# A nanobody against a Sphingomonas phage tail terminator

The target is a phage tail terminator protein from Sphingomonas, or possibly one domain of it. The site spans a short helix, the loop that follows, and the neighbouring strands.

Target sequence: MHLALSPVVEQLKQGGYRNVEGLLEFADLREAPRAMPYLAVVPISEDAEGNKLSGRRDQLVYAGLSIMIVLDASRRHTAGIAEDVKTETDRVKDIVVGWTHPEASRPFDYRGGRLVQRLSSAGGSAVVWEVRVMAPYHLRKAS

Starting nanobody: DVQLQASGGGSVQAGGSLRLSCVASQNIDDFLWLGWYRQVPGSQRERVALIVNEFPFYAGSVEGRFTISRDNAKNSIYLQMNNLKPEDSAVYYCRAGSFLSYWGQGTQVTVSS

In silico complex, binder last:
Amino acid sequence: MHLALSPVVEQLKQGGYRNVEGLLEFADLREAPRAMPYLAVVPISEDAEGNKLSGRRDQLVYAGLSIMIVLDASRRHTAGIAEDVKTETDRVKDIVVGWTHPEASRPFDYRGGRLVQRLSSAGGSAVVWEVRVMAPYHLRKAS
Amino acid sequence: DVQLQASGGGSVQAGGSLRLSCVASQNIDDFLWLGWYRQVPGSQRERVALIVNEFPFYAGSVEGRFTISRDNAKNSIYLQMNNLKPEDSAVYYCRAGSFLSYWGQGTQVTVSS
């Protein structure tokens, strides 16, 4: 069972982001978003520990999510783009890291970030930065 | 620069099955997501299935009947279509991307009663 995406989207909106979508809306973009920053919440991994109980099943599962941040890079120097990336990644971390998803047993941990893509066209440019987070949940089955 | 080549379309009676394939010109691990879309004349393309790593997502109209899969060794994406219905008739397109994306050429699927 994977953590639901909608609580993460809502947490980011409550933290002040206006343009936050789940995976399906992100995959359906036909052109660059009109309003930036634009955030997409995407599932990326699950890693389970083995069952450690006798006669019952209880596995700790680590669910990984990416928060993709799309930023306008038009008319900015490279240093200005880097500052914008730092500002938005710090803000996303402040909103999500340490917050407990309703289905998780512990808060999200920060797991890393990277440049995913650079977009250039005659009409402008954007960067896509990934913030990875991870939280555990219990996969339980009564006997 | 990325090329996607879709194949496997054809004609089939209702209740039948088809398997669509899409071969990419580069490593499909380079894409955040891979998918299949379809289009009926006079309508916009609609998403049929999407896969992100190992997590598939389906349109409600095909869930339980269609299966998206990937084979990284063959740089290929598949759509297994079971229990086909006349309303599944369309041109099917594969797609791969992250924020920017690339389309394959269509392959026609025709389901007759």
């Amino acid at each position: 069972m994977h953590l639901a995406l909608s609580p993460v989207v809502e947490q980011l909106k409550q933290g002040g982001y206006r343009n936050v979508e789940g995976l399906l809306e992100f995959a359906d973009l036909r052109e660059a978003p009109r309003a930036m920053p634009y955030l997409a919440v995407v599932p990326i991994s699950e890693d389970a520990e083995g069952n450690k109980l006798s006669g019952r099943r209880d596995q700790l599962v680590y669910a990984g999510l990416s928060i993709m941040i799309v930023l306008d890079a038009s008319r900015r120097h490279t240093a200005g783009i880097a500052e914008d990336v730092k500002t938005e990644t710090d803000r996303v971390k402040d909103i999500v890291v340490g917050w407990t998803h309703p289905e998780a047993s512990r808060p999200f941990d920060y797991r890393g970030g990277r440049l995913v893509q650079r977009l250039s066209s005659a009409g402008g440019s954007a960067v896509v930065w990934e913030v990875r987070v991870m939280a555990p949940y219990h996969l339980r089955k009564a006997s | 620069d990325v090329q996607l080549q879709a194949s496997g379309g054809g004609s089939v009676q209702a209740g039948g099955s088809l398997r669509l394939s899409c071969v990419a010109s580069q490593n499909i691990d380079d894409f955040l997501w891979l998918g299949w879309y379809r289009q009926v004349p006079g309508s916009q393309r609609e998403r049929v299935a999407l896969i992100v790593n190992e997590f598939p997502f389906y349109a409600g109209s095909v869930e339980g009947r269609f299966t998206i899969s990937r084979d990284n060794a063959k740089n290929s994406i598949y759509l297994q279509m079971n229990n086909l219905k006349p309303e599944d008739s369309a041109v099917y397109y594969c797609r791969a991307g992250s924020f920017l994306s690339y389309w394959g050429q269509g392959t026609q699927v025709t389901v007759s009663s």

Numbering is sequential along each chain, with no antibody scheme. Structures and outcomes alike are computed, so helping or hurting refers to predicted interface quality, untested by experiment. Each mutant is made from, and compared with, the best design so far, the incumbent.

## The helix face and the CDR3 patch

The first mutant puts valine in place of Leu50, which rests on the target's Leu23 and Ala27, and tyrosine in place of Ser98, which grazes Phe26 and Gln117. The pair is expected to hurt. No reliable pose emerges, so contacts cannot assign the blame.

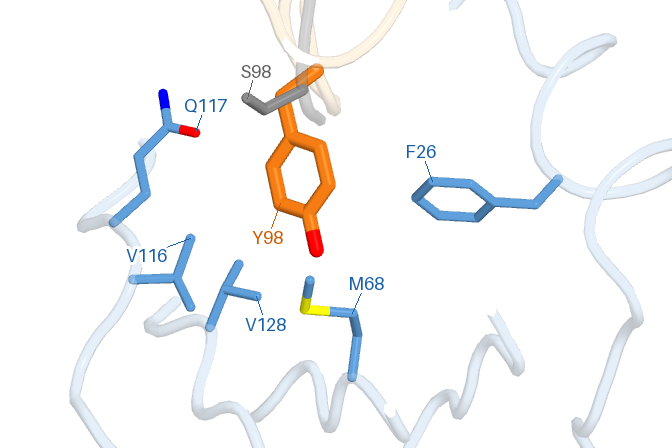
Tyrosine (orange) in place of Ser98 (gray), with target residues including Phe26, Val116 and Gln117 in blue. These views use one predicted model apiece and draw its polar contacts as dashes; a bond that most other predictions lack is treated as absent in the text.

Next comes arginine alone in place of Leu50, again facing the target's Leu23 and Ala27. This is expected to hurt badly. The pose is uncertain, but a long, charged side chain plausibly suits this nonpolar surface poorly.

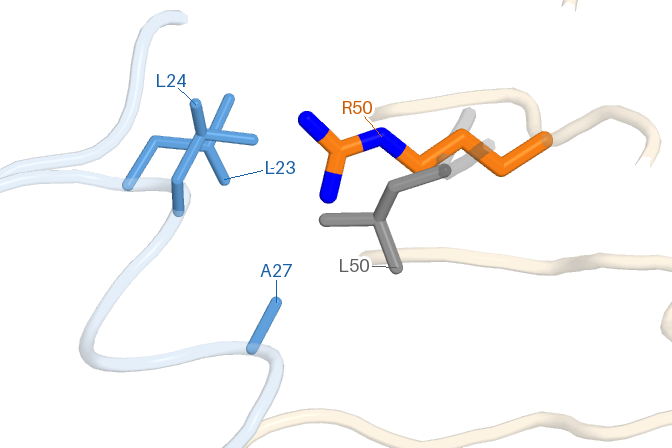
Arginine in place of Leu50, with the target's Leu23, Leu24 and Ala27.

The binder's Phe57 lies against the target's Leu23 and Leu24, while Phe99 of CDR3 sits among Phe26, Ala32, Pro33, Val70, Leu119 and Val128. Tryptophan in place of Phe57, with valine in place of Phe99, is expected to make little difference. Tryptophan keeps Leu24 and valine keeps most of its patch, which may be enough.

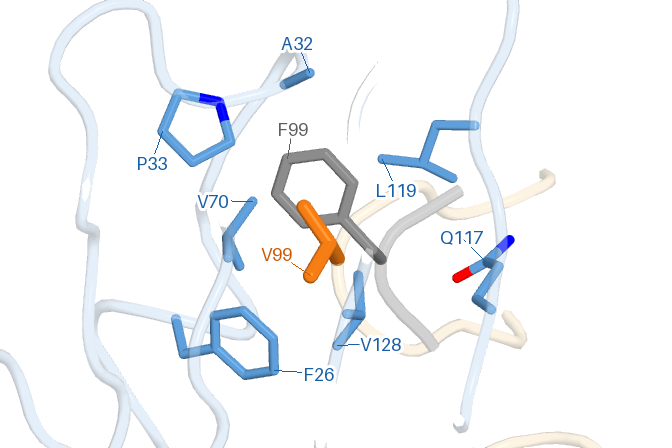
Valine in place of Phe99, with target residues including Phe26, Pro33, Val70 and Leu119.

Still on the starting design, phenylalanine goes in place of Leu50, over the target's helix, and methionine in place of Leu100, which touches the target's Leu119. Together they are expected to hurt, and there is no dependable pose to explain why.

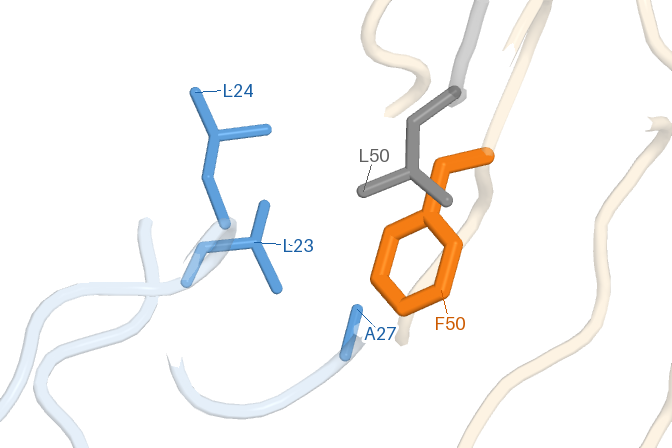
Phenylalanine in place of Leu50, with the target's Leu23, Leu24 and Ala27.

## Around the target's Phe26

Another mutant has leucine in place of Trp33, which contacts the target's Ala27, and threonine in place of Ser98, at the fringe of Phe26 and Gln117. This is expected to help, and it becomes the incumbent. Leu33 meets the target's Phe26 and Thr98 reaches Val116. The binder's Asn53 moves its hydrogen bond from the backbone of Ile44 to that of Pro43, and its Leu50 loses contact with the helix. A better nonpolar fit is plausible, though neither replacement can be credited alone.

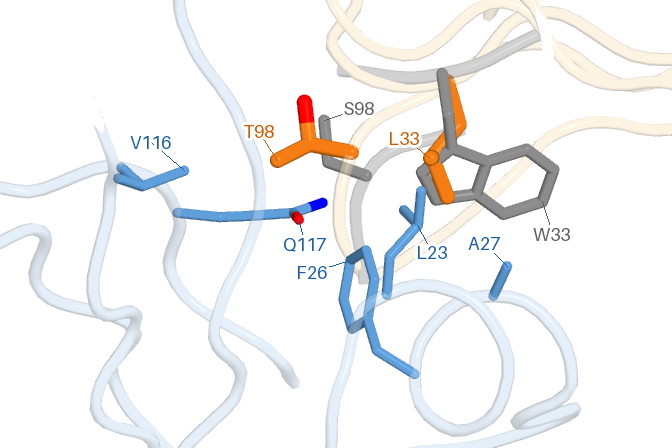
Leucine in place of Trp33 and threonine in place of Ser98, with target residues including Phe26, Ala27 and Val116.

In CDR1, Leu32 now touches the target's Phe26 and Met68, and Leu33 shares Phe26. With glutamine in place of Leu32 and phenylalanine in place of Leu33, no real change is expected, so the incumbent stays. Gln32 retains only Met68 while Phe33 adds Ala27, and the effects may offset each other.

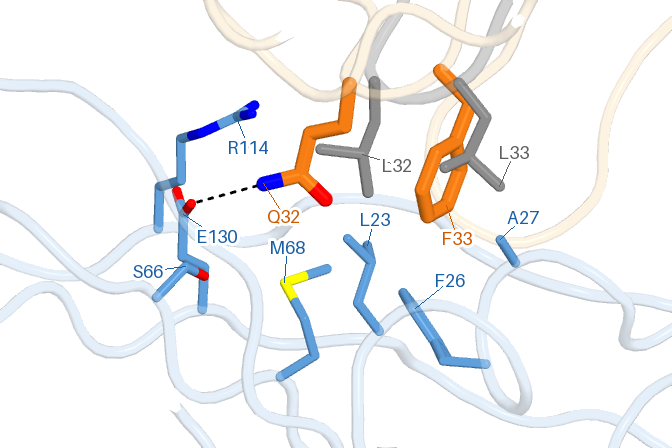
Glutamine in place of Leu32 and phenylalanine in place of Leu33, with target residues including Phe26, Ala27 and Met68.

Phenylalanine in place of Val52, a CDR2 residue touching the target's Leu23 and Pro43, is expected to hurt. The ring reaches Leu23, Phe26 and Val42, but the binder's Leu33 loses Phe26, Asn53 its bond to Pro43, and Thr98 its contact with Val116. The bulk seems to come at its neighbours' expense.

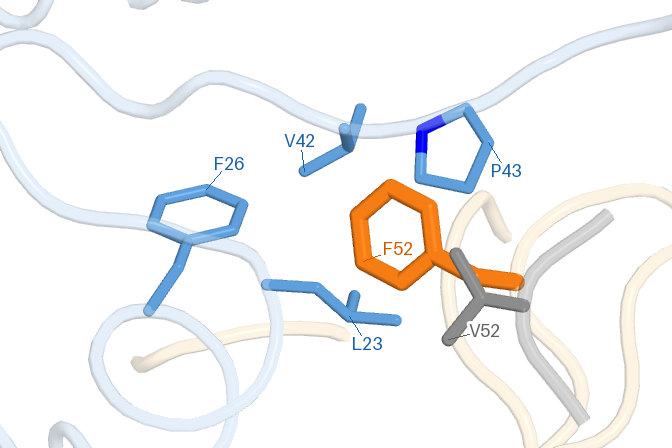
Phenylalanine in place of Val52, with the target's Leu23, Phe26, Val42 and Pro43.

## The strands beneath CDR2 and CDR3

The binder's Leu100 leans on the target's Leu119 and makes a backbone hydrogen bond to Gln117. Asparagine in its place is expected to be about neutral and is not kept. It only skims Gln117, Arg118 and Leu119, and the adjacent CDR3 residues lose contacts too, suggesting that this edge contributes little at this stage.

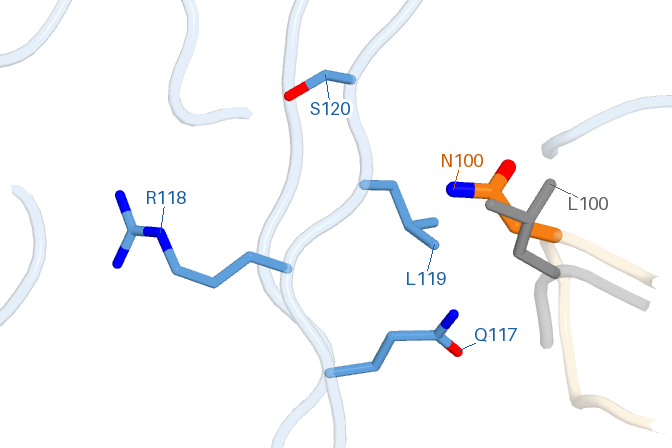
Asparagine in place of Leu100, with the target's Gln117, Arg118, Leu119 and Ser120.

Alanine then goes in place of Val52, beside the target's Leu23 and Pro43, and asparagine in place of Thr98, on Val116. The combination is expected to help greatly, and both are carried forward. Ala52 keeps Leu23 and Asn98 keeps Val116, so the gains lie elsewhere. In the framework, Tyr37 hydrogen-bonds to the target's Asp28 and Arg47 to the backbone of Leu24, while Leu50 of CDR2 regains Leu23. Less bulk at position 52 may let the helix settle closer, but the two replacements cannot be separated.

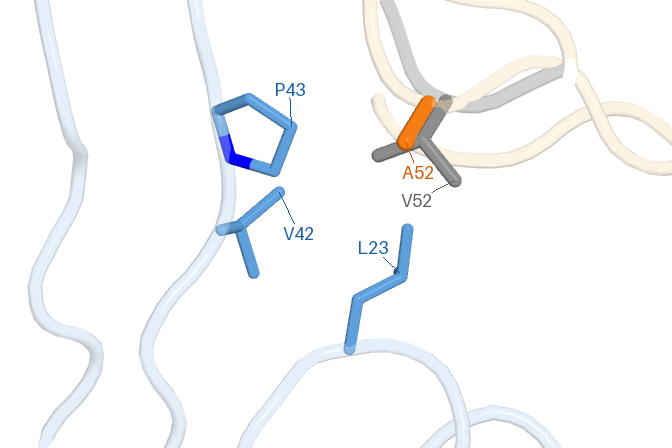
Alanine in place of Val52, with the target's Leu23, Val42 and Pro43.

The next mutant has phenylalanine in place of Ala52, which touches the target's Leu23, and asparagine in place of Phe55, which lies along the strand from Pro43 to Glu46. It is expected to hurt severely. Phe52 reaches Leu23, Phe26, Val42 and Met68, but Asn55 holds only Ile44, the pose shifts, and the new framework hydrogen bonds disappear. Both crowding and lost strand coverage could contribute.

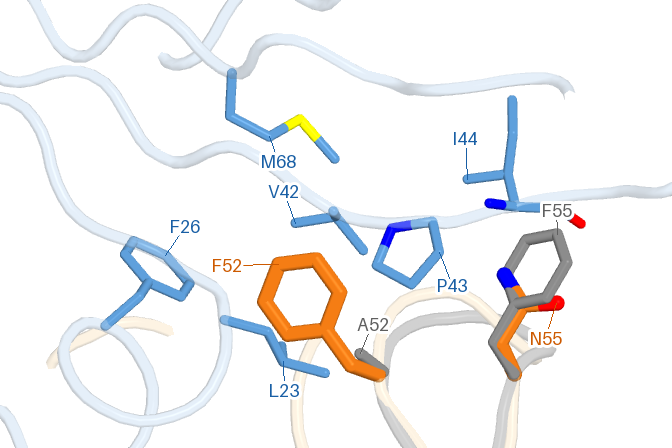
Phenylalanine in place of Ala52 and asparagine in place of Phe55, with the old binder laid onto the new pose and target residues including Leu23, Val42 and Ile44.

Valine in place of Leu50, on the target's Leu23, is paired with leucine in place of Phe99, whose broad patch now includes Leu29, Tyr38 and Met68. These replacements are expected to hurt. Val50 scarcely reaches the helix, Leu99 gives up those outlying partners, and the same framework bonds go. Both side chains may be too small for this pose, although valine at 99 was tolerated in an earlier pairing.

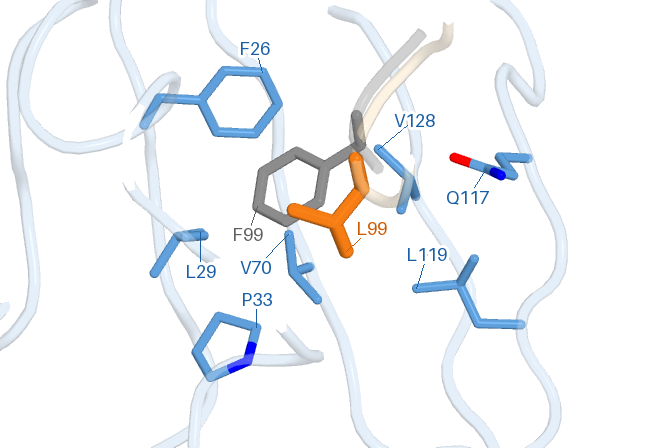
Leucine in place of Phe99, with target residues including Phe26, Leu29, Pro33 and Val70.

## CDR1 and the seam between helix and strands

In the incumbent, Leu32 touches the target's Met68. Glutamine in place of Leu32, this time alone, is expected to help and is adopted. Gln32 only brushes the target's Val42, Ser66, Met68, Arg114, Val116 and Glu130, while the binder's Phe99 gains Ala40. An amide may suit these partly polar surroundings, but no specific bond explains the gain.

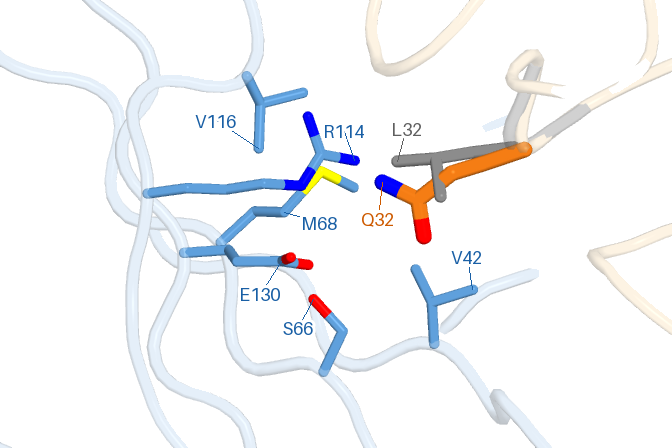
Glutamine in place of Leu32, with target residues including Ser66, Met68, Arg114 and Glu130.

Isoleucine goes in place of Leu50, against the target's Leu23, and glycine in place of Phe55, which covers Met1 and Pro43 through Glu46. This mutant is expected to hurt a great deal. Ile50 hardly meets the helix and Gly55 has no stable partner. The binder's Tyr37 loses its bond to Asp28, and its Glu54 approaches the target's like-charged Glu46. Removing the ring is a likely cost, though not an isolated one.

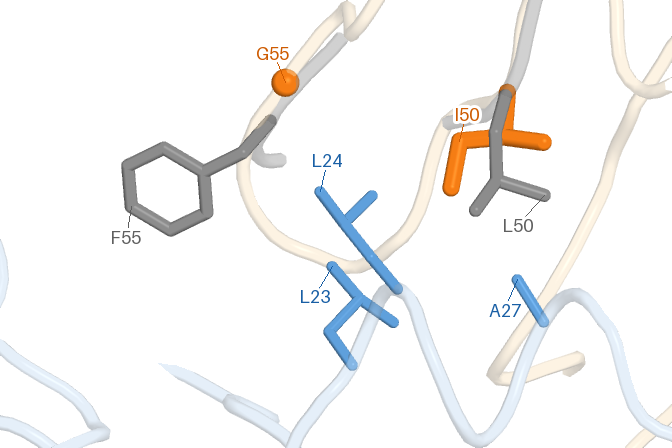
Glycine in place of Phe55 and isoleucine in place of Leu50, with the old binder laid onto the new pose and the target's Leu23, Leu24 and Ala27.

The binder's Ala52 now contacts Leu23 and Pro43, and its Asn98 contacts Val116. Phenylalanine in place of Ala52, with threonine in place of Asn98, is expected to hurt markedly. Phe52 adds the target's Val42 and Thr98 turns to Phe26, while the binder's Leu33 loses Phe26 and Tyr37 its bond to Asp28. Again, a ring at 52 appears to disturb the surrounding fit.

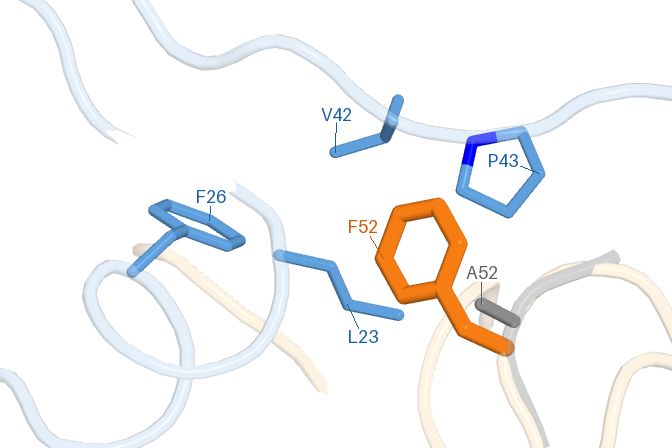
Phenylalanine in place of Ala52, with the target's Leu23, Phe26, Val42 and Pro43.

On its own, phenylalanine in place of Leu33, which sits against the target's Phe26, is expected to hurt badly. The ring spreads over Leu23, Phe26 and Ala27, but the binder's Leu50 loses Leu23 and its Phe99 loses Pro33 and Tyr38. It probably props the surfaces apart. Its earlier neutral showing may reflect compensation by glutamine at 32, or the different residues then at 52 and 98.

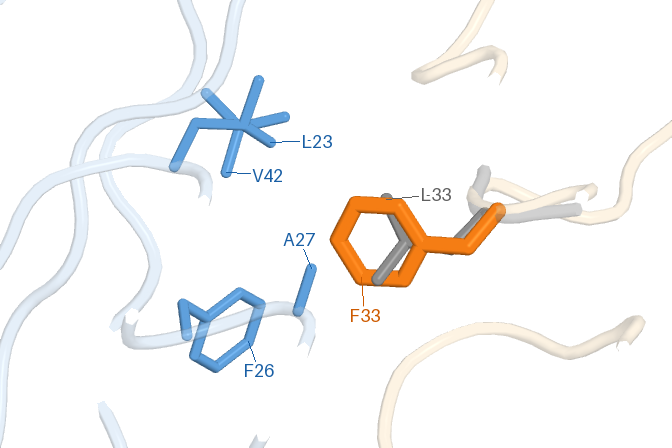
Phenylalanine in place of Leu33, with the target's Leu23, Phe26, Ala27 and Val42.

Isoleucine in place of Leu33, on the target's Phe26, comes with glycine in place of Asn98, on Val116. The two are expected to hurt greatly. Ile33 keeps Phe26, but Gly98 leaves Val116, and the binder's Tyr37 no longer bonds to Asp28. Glycine may loosen CDR3, or isoleucine's branching may fit poorly.

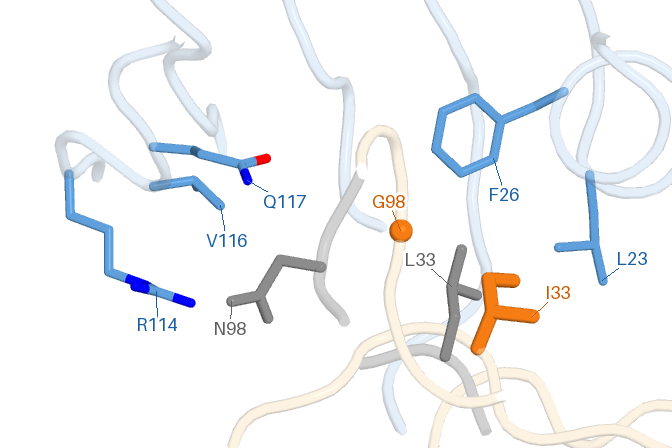
Isoleucine in place of Leu33 and glycine in place of Asn98, with target residues including Phe26, Val116 and Gln117.

## The whole interface

The best design has glutamine in place of Leu32, leucine in place of Trp33, alanine in place of Val52 and asparagine in place of Ser98. Together they are expected to help greatly relative to the start, and the interface is confidently modelled.

Final nanobody: DVQLQASGGGSVQAGGSLRLSCVASQNIDDFQLLGWYRQVPGSQRERVALIANEFPFYAGSVEGRFTISRDNAKNSIYLQMNNLKPEDSAVYYCRAGNFLSYWGQGTQVTVSS

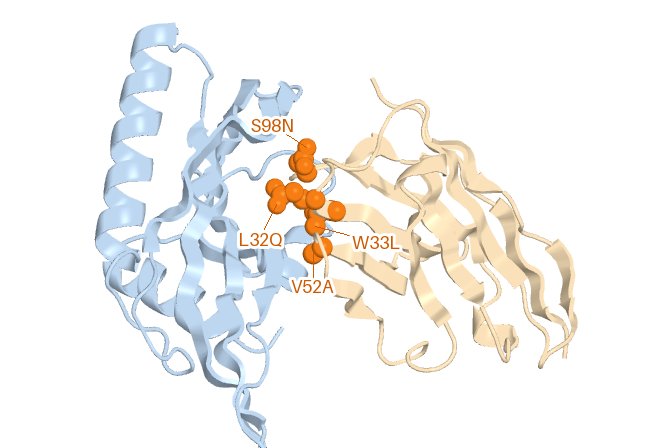
The final complex, with the target pale blue, the binder pale orange, and side chains that differ from the start as orange spheres.

The predictions favor a binder with aromatic cover at both ends of the site: Phe55 along the target's Pro43 to Glu46 strand, and Phe99 in the hydrophobic patch around Phe26, Val70 and Val128. Between them, they favor leucines at binder positions 33 and 50 and a small alanine at 52. That arrangement lets framework Tyr37 hydrogen-bond to the target's Asp28, which also forms a salt bridge with the binder's Arg47. Amides suit binder positions 32 and 98, though only glutamine at 32 is tested alone, and position 100 appears tolerant.

The replacements to avoid are aromatic bulk at 33 or 52, departures from leucine at 50, especially arginine, and probably small residues at 55 or glycine at 98. In these models, a larger side chain that touches more of the target often costs its neighbours their contacts.